Side-chain substitutions in a nanobody against a Janibacter anti-sigma factor antagonist

The target is an anti-sigma factor antagonist from the bacterium Janibacter. The site we consider is a largely helical patch of its surface, with both nonpolar and charged side chains.

The target sequence: MALTISTSNSNGAVVVHCTGEIDVSTASQLRDAVQQVILGGSRSVAIDMTGVSFMDSTGLGVVVGRLKTLRREGGTLTIAATAERVRRVFEITGLDKVFVLYRDPADAARAAAETTG

The starting binder, a nanobody of 119 residues: QWQLVESGGGLVQAGGSLRLSCTASGFGPSIVYIGWYRQTAGNEREWVAFIIDDGNIDYADSVKGRFTISRDNAKNTVYLQMNSLKPEDTAVYYCAANDFDNDILTMYWGQGTPVTVSS

Predicted starting complex, target first:
């Protein structure tokens, strides 16, 4: 598959590391990975997209859906992304106003932990 | 199928007011973001104001204090009240919204409504 996901704990948050492309064929992998983190009890979550070279609106839908789920539980979701085409997807949909886009996953993780509490 | 329709644009003298409307089918709890943008010839669209699903609202510095965004869920309509208009507010105004359904986010744009502010 074109997407690889792993998780780690950093700065008081769970970080979901993504490498590859997020599109209609891979977005469910991201959804399921974040959902498992939430079901495991985590409420401070960062998605590390610094390894992501492409993302479409299907990927954004997953991110929004996970944010809404976390918000219902009092949690927080932050994003780190560096590729300008990925950041532009957030910008053209207005979601850069909904999420703060970090460039360093450690900063995203720290912000998620600080905002949740 | 989603459709956004702007209305309320026109010609107004400086210092005047206009109220823009953006009406969408499917407008409701599935919408995450609604924004107003404006564009002059040869330039990129400029963000003006937004309202998001948690109720947070913000404005571009150039319009803060003069423009007010509001939402009427019963009418599936978002408004932009524009007061104390200046000639530099002359532009085509667009509303844009994203609809979220079953983990799918779709972005829609209106056709635009022209606003001209004369001195």
């Amino acid at each position: 598959m074109a997407l690889t996901i792993s998780t780690s704990n950093s700065n008081g948050a769970v970080v979901v590391h993504c490498t590859g492309e997020i599109d209609v064929s891979t977005a469910s992998q991201l959804r399921d990975a974040v959902q498992q983190v939430i079901l495991g009890g985590s409420r401070s979550v960062a998605i590390d997209m610094t390894g992501v070279s492409f993302m479409d609106s299907t990927g954004l839908g997953v991110v929004v859906g996970r944010l809404k789920t976390l918000r219902r539980e009092g949690g927080t979701l932050t994003i780190a992304a560096t590729a300008e085409r990925v950041r532009r997807v957030f910008e053209i949909t207005g979601l850069d106003k909904v999420f703060v886009l970090y460039r360093d996953p450690a900063d995203a993780a720290r912000a998620a932990a600080e905002t949740t509490g | 199928q989603w459709q956004l329709v702007e209305s309320g644009g026109g010609l107004v003298q400086a210092g005047g007011s206009l109220r823009l409307s953006c009406t969408a089918s499917g407008f409701g709890p599935s919408i995450v973001y609604i924004g107003w943008y404006r564009q002059t010839a040869g330039n990129e669209r400029e963000w003006v104001a937004f309202i998001i699903d948690d109720g947070n609202i913000d404005y571009a510095d150039s319009v803060k204090g003069r423009f007010t965004i509001s939402r009427d869920n019963a009418k599936n309509t978002v408004y932009l009240q524009m007061n104390s208009l200046k000639p530099e507010d002359t532009a085509v105004y667009y509303c844009a919204a994203n609809d979220f359904d079953n983990d799918i986010l779709t972005m829609y744009w209106g056709q635009g409504t022209p606003v001209t502010v004369s001195s």

All structures and binding changes here are computed predictions, not experimental observations. Each step makes one or two substitutions in the parent, meaning the best design so far, and is compared with it. Substitutions always belong to the binder, whose three variable loops are called CDR1, CDR2 and CDR3. Residues are numbered sequentially along each chain, not by an antibody scheme.

Step 1 makes F100V and I104L in CDR3, and with both in place, predicted binding is weaker than for the parent. An aromatic ring gives way to a small branched side chain, while the second change only moves a branch point. Neither the starting design nor this variant can be placed reliably on the target, so contacts cannot explain the result. Wherever that holds, we can describe only the chemistry.

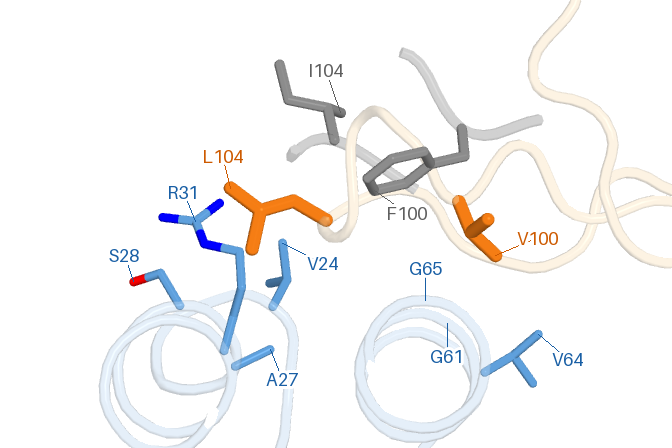
F100V and I104L, with the old binder laid onto the new pose, showing old side chains in gray, new ones in orange, and target residues including R31, G61, V64 and G65 in blue. Only one of the repeated predictions is pictured each time, with dashes for its possible hydrogen bonds; the text follows the consensus of the predictions, so the two can differ.

Step 2 is D58Y in CDR2, and my read of the prediction is a probable loss in affinity. A small acid becomes a large neutral aromatic, but with no dependable pose we cannot say what either one meets.

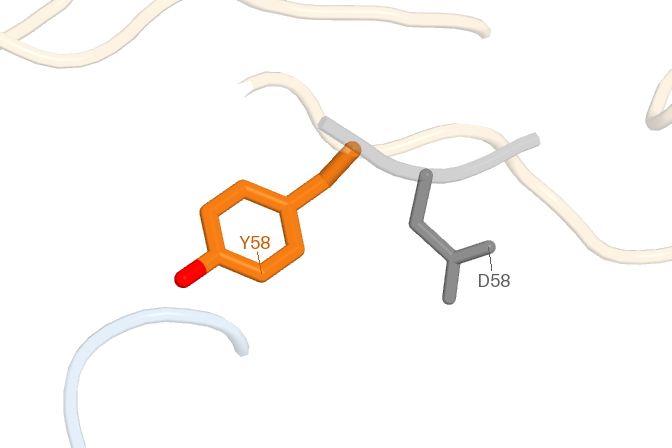
D58Y, with no target residue near enough to be drawn.

In step 3, when L105T is introduced into the parent's CDR3, modelled binding declines. Threonine is shorter and more polar than leucine and offers less nonpolar surface to bury. The binder's placement remains unsettled.

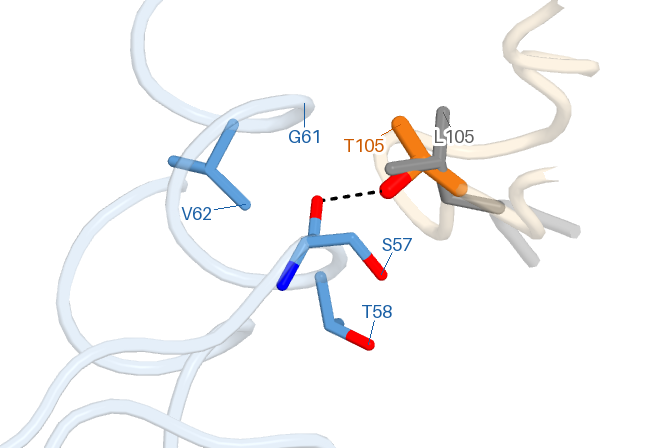
L105T near target S57, T58, G61 and V62, with the old binder laid onto the new pose.

Step 4 pairs I52V in CDR2 with L105H: a probable impairment, by the prediction. One position loses a methyl group and the other acquires a polar ring. Without a trustworthy structure or separate variants, we cannot divide the blame.

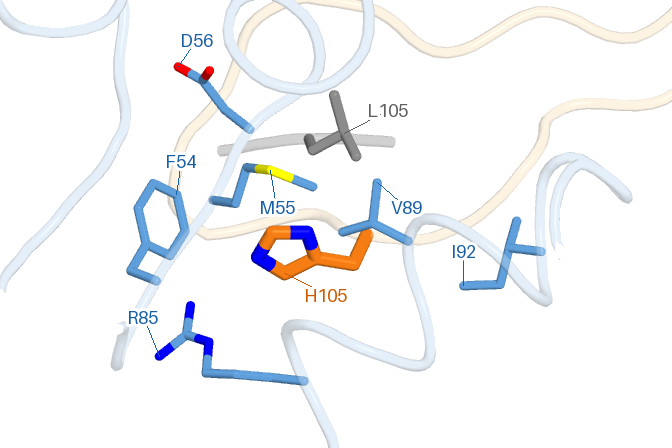
L105H near target F54, M55, D56 and R85, with the old binder laid onto the new pose.

The L105K variant of step 5 shows poorer predicted binding. Lysine puts a flexible, positively charged chain in place of a hydrocarbon. That would be costly if the position were buried, but the pose is too uncertain to tell.

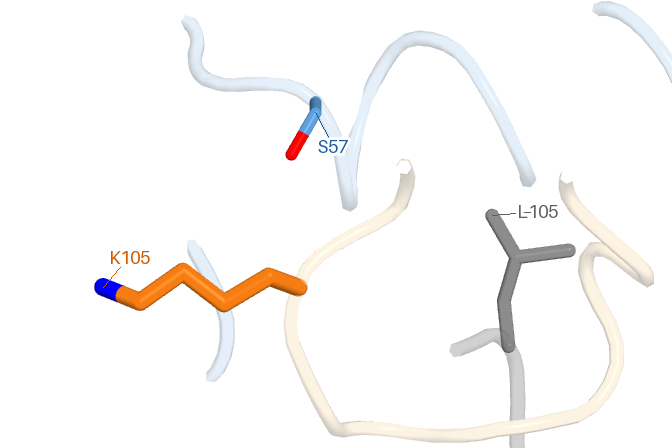
L105K near target S57, with the old binder laid onto the new pose.

With N98R and D103K in place in step 6, binding is expected to be weaker than for the parent. Together they remove an acid from CDR3 and add two bases. The loop's more positive charge may suit this target poorly, although no reliable contacts support that inference.

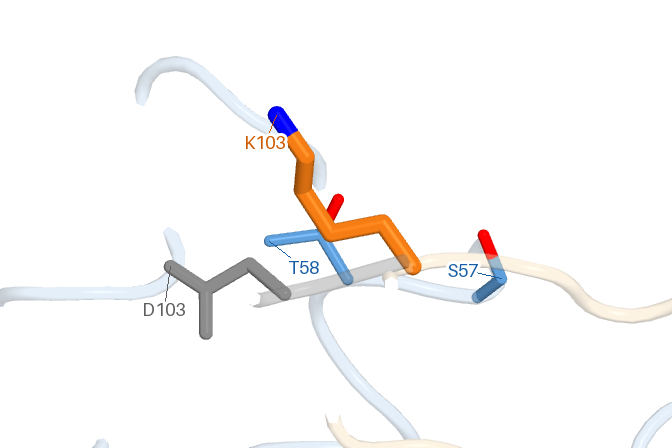
D103K near target S57 and T58, with the old binder laid onto the new pose.

Step 7 combines Y33R in CDR1 with I104V, and I read the computed result as probably a loss in affinity. An aromatic residue becomes a cation and a CDR3 side chain shrinks. The geometry is again unresolved, and either could be responsible.

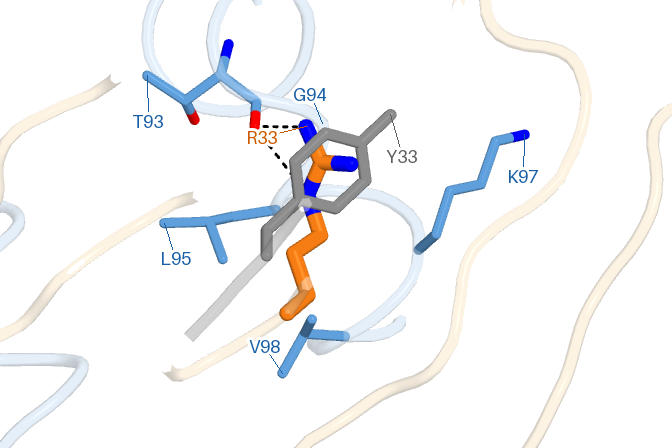
Y33R with target T93, G94, L95, K97 and V98.

When step 8 introduces F50E at the start of CDR2, predicted binding falls. Glutamate prefers water, whereas phenylalanine favors burial, so lost nonpolar packing is plausible, though there is no firm pose to check it against.

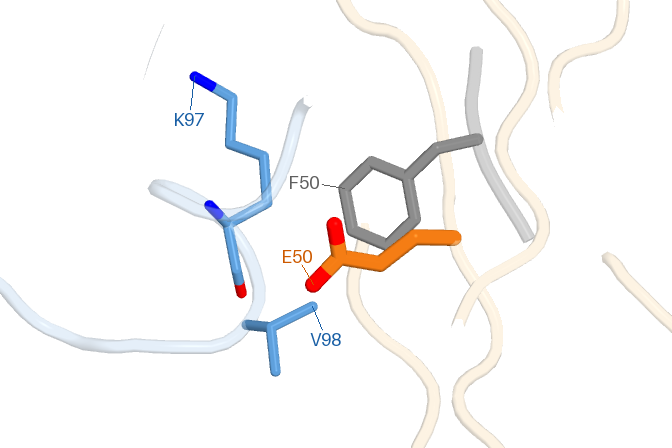
F50E with target K97 and V98.

Step 9 tries F100D: a probable impairment in modelled binding. This also trades a ring for an acid, now in CDR3, and again yields no dependable contacts to interpret.

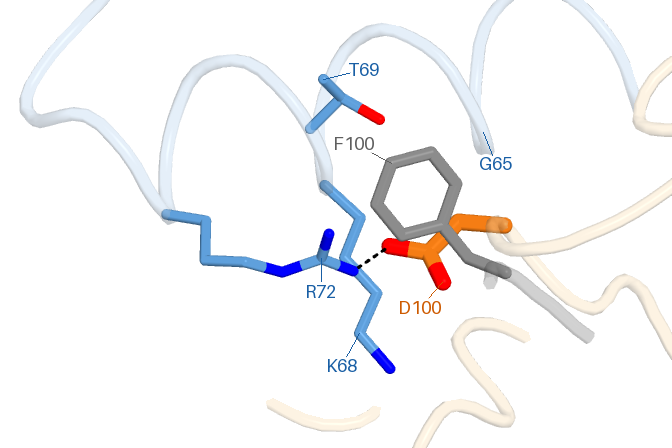
F100D near target G65, K68, T69 and R72, with the old binder laid onto the new pose.

In step 10, the L105Y variant shows poorer computed binding, with its placement still uncertain. Threonine, histidine, lysine and tyrosine have now all appeared at this position in losing variants, histidine with a second change. They vary in size but each carries a polar group, which suggests a preference for plain hydrocarbon.

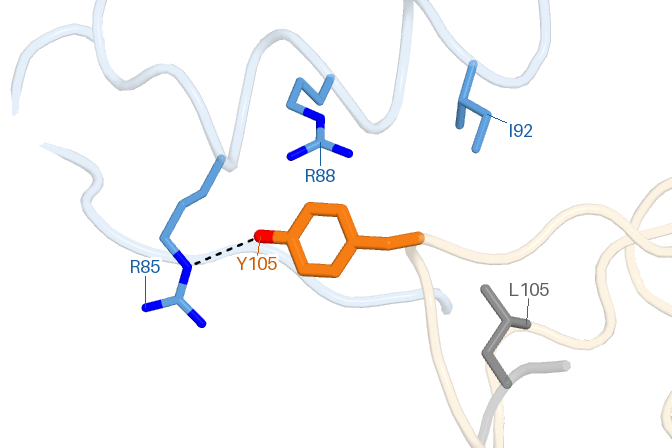
L105Y near target R85, R88 and I92, with the old binder laid onto the new pose.

Step 11 makes V32Q in CDR1 along with I52V, and with these in place, predicted binding is weaker. The first adds a polar amide and the second trims a nonpolar side chain, but no credible pose links either to the loss. The starting design is still the parent.

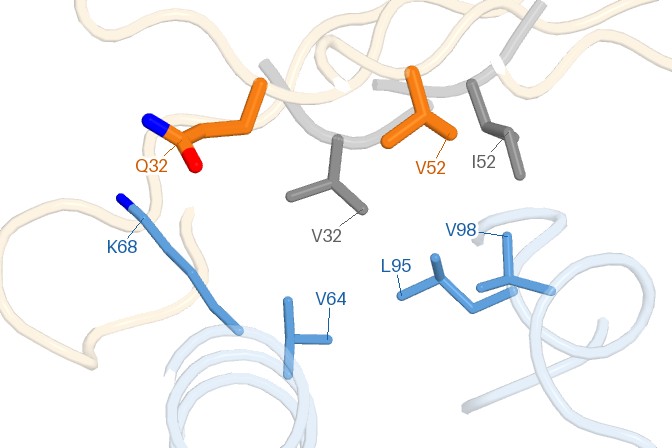
V32Q and I52V with target V64, K68, L95 and V98.

Step 12 combines V32F with F100V, and my read of the prediction is probably a large gain in affinity. The binder now has a well-defined position on the target. Its F32 lies against target V64, L67, K68, L95 and V98, a mostly aliphatic cluster that a phenyl ring could plausibly fill better than valine. Binder V100 touches target V64, and its backbone forms a hydrogen bond with target K68.

It is tempting to credit F32 alone, since F100V was part of a losing pair in step 1. But I104L could have caused that loss, and neither of the present substitutions has been tested by itself. Both carry forward in the new parent.

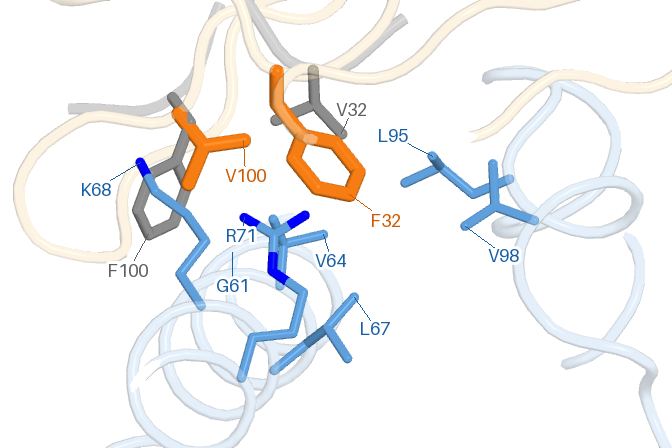
V32F and F100V with target residues including V64, L67, K68, L95 and V98.

In step 13, when Y33W and D54S are introduced into this parent, predicted binding declines sharply. Binder Y33 rests against target G94, L95 and V98, while the bulkier tryptophan keeps only G94. In CDR2, D54 forms a salt bridge with target R71, which the neutral serine hardly reaches. Binder F50 also loses its contact with target V98. Poorer packing and the missing charge pair may both contribute, and the parent is kept.

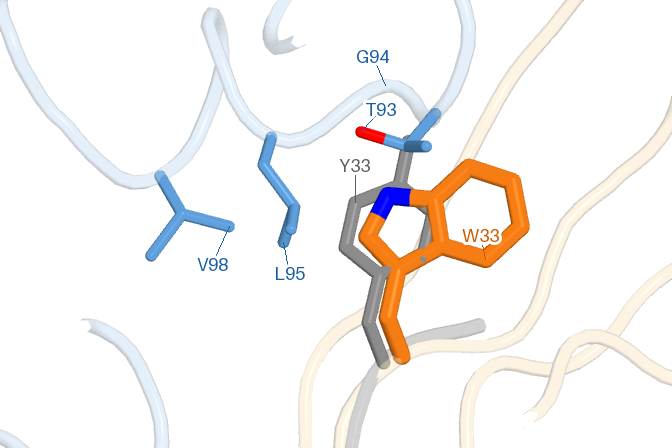
Y33W with target T93, G94, L95 and V98.

Step 14 tries D58Y on the current parent: a probable impairment, predicted to be large. The aspartate has no persistent target contact in this parent, whereas tyrosine leans on target K97 and V98. Its neighbors shift, however. Binder Y33 leaves target G94 and V98 and hydrogen-bonds to the backbone of target T93, binder F50 exchanges target K97 for G94, and the backbone of binder S30 gains a hydrogen bond to target K68.

These mixed changes do not clearly explain the loss, though removing an acid near a target lysine may matter. Notice that a side chain can gain contacts while the design as a whole does worse.

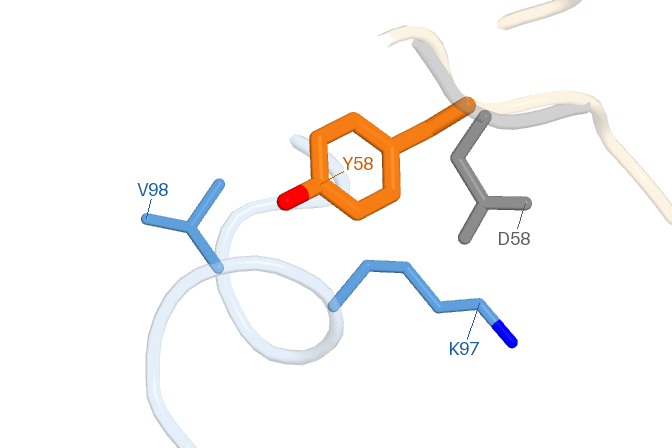
D58Y near target K97 and V98, with the old binder laid onto the new pose.

The V100M variant of step 15 shows much poorer predicted binding. Methionine still touches target V64, but the backbone hydrogen bond to target K68 disappears, as does the one from binder N98 to the backbone of target T93. A new salt bridge between binder D53 and target K68 apparently does not compensate. Compact, beta-branched valine may hold CDR3 in a shape that the longer, flexible methionine does not.

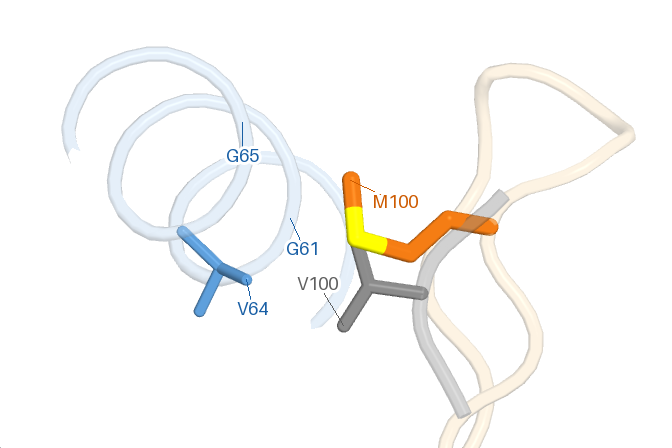
V100M with target G61, V64 and G65.

With F50M and L105Q in place in step 16, modelled binding is far weaker than for the parent. In the parent, F50 lies against target K97 and V98, and L105 against target L60. The variant no longer settles into a reliable pose. A polar glutamine at 105 fits the earlier pattern of losses there, but removing the ring at 50 could matter as much.

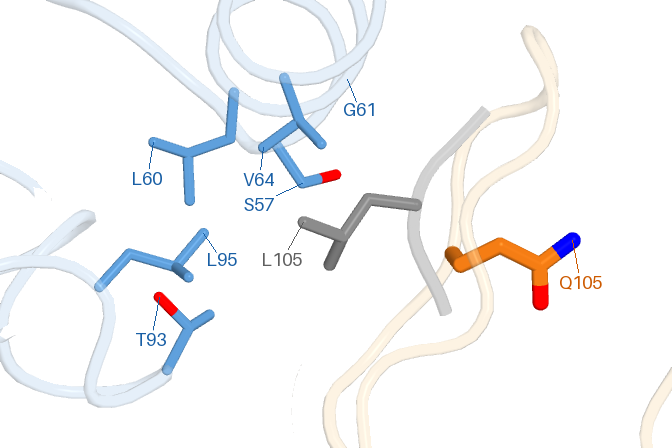
L105Q near target S57, L60, G61 and V64, with the variant laid onto the earlier design's pose.

Step 17 pairs N98M with M107I in CDR3, and I read the computed outcome as probably a large loss in affinity. Binder position 98 gives up its hydrogen bond to the backbone of target T93 and instead presses against target T93 and L95. Binder M107 contacts target I92 and T93, while isoleucine only grazes T93. Elsewhere, binder Y37 gains a hydrogen bond to the target T93 backbone, but binder F32 and Y33 both lose target V98, and Y33 also loses target G94. This step alone cannot separate the two substitutions, and the parent stays as it was.

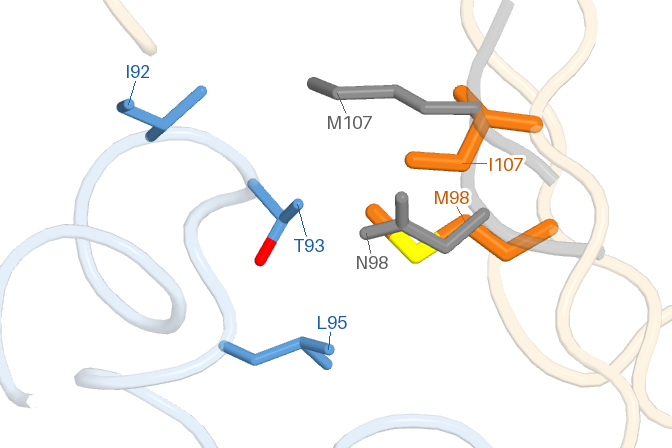
N98M and M107I with target I92, T93 and L95.

In step 18, when N98M alone is introduced into the parent, predicted binding improves greatly. Methionine again replaces the asparagine's hydrogen bond with packing against target T93 and L95. Binder Y33 now hydrogen-bonds to the target T93 backbone, framework residue W47 of the binder reaches the same threonine, and the binder S30 backbone bonds to target K68. In exchange, binder Y33 loses target G94 and V98, and binder F50 loses target K97.

A reasonable inference is that methionine buries more nonpolar surface while tyrosine keeps the target backbone paired. N98M carries forward. The comparison also identifies M107I as the harmful part of step 17, at least alongside M98, perhaps because isoleucine lacks methionine's reach.

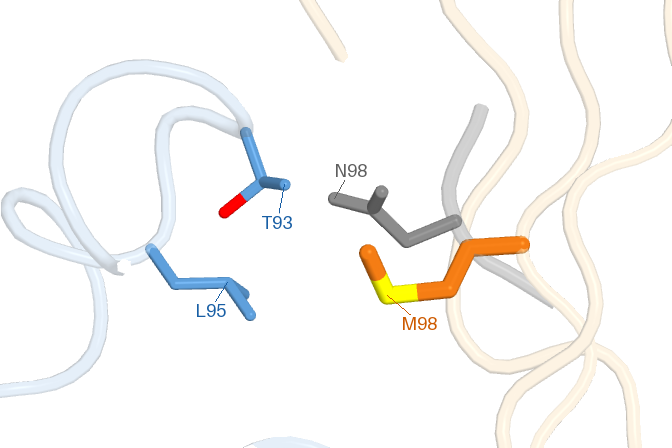
N98M with target T93 and L95.

The best design overall is that of step 18, carrying V32F, N98M and F100V. It is predicted to bind far better than the start, and its interface is modelled with confidence.

Its sequence: QWQLVESGGGLVQAGGSLRLSCTASGFGPSIFYIGWYRQTAGNEREWVAFIIDDGNIDYADSVKGRFTISRDNAKNTVYLQMNSLKPEDTAVYYCAAMDVDNDILTMYWGQGTPVTVSS

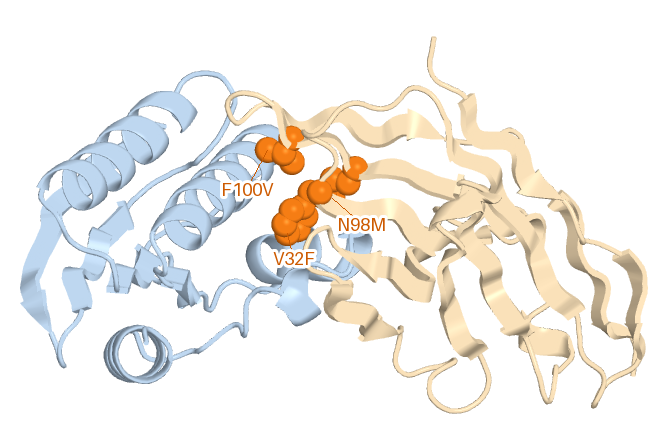
The whole final complex, with the target pale blue, the binder pale orange, and the side chains changed by V32F, N98M and F100V as orange spheres.

What, then, does this target want from a binder? The predictions favor a nonpolar center covering target V64, L67, L95 and V98. On the binder, that means aromatic F32 together with compact V100, flexible M98 against target T93 and L95, and Y33 offering both a ring and a hydrogen bond. Binder W47, F50 and I52 extend the packing along the stretch from target T93 to V98, and aliphatic L105 covers target L60 and G61.

Around that center, the favored design meets the target's basic residues with acids. Binder D53 and D54 pair with target R71, binder D103 with target R31 and R66, and binder D61 with target K97, which also touches binder D58 and lies near the like charge of binder K64. The backbones of binder S30 and V100 hold target K68. Many of these roles rest on the modelled structure rather than on single substitutions.

The predictions disfavor polar side chains at binder position 105, an acid at 50 or 100, tyrosine at 58, methionine at 100 and isoleucine at 107. On the weaker evidence of paired substitutions, they also argue against replacing binder Y33 or removing the acids at 54 and 103.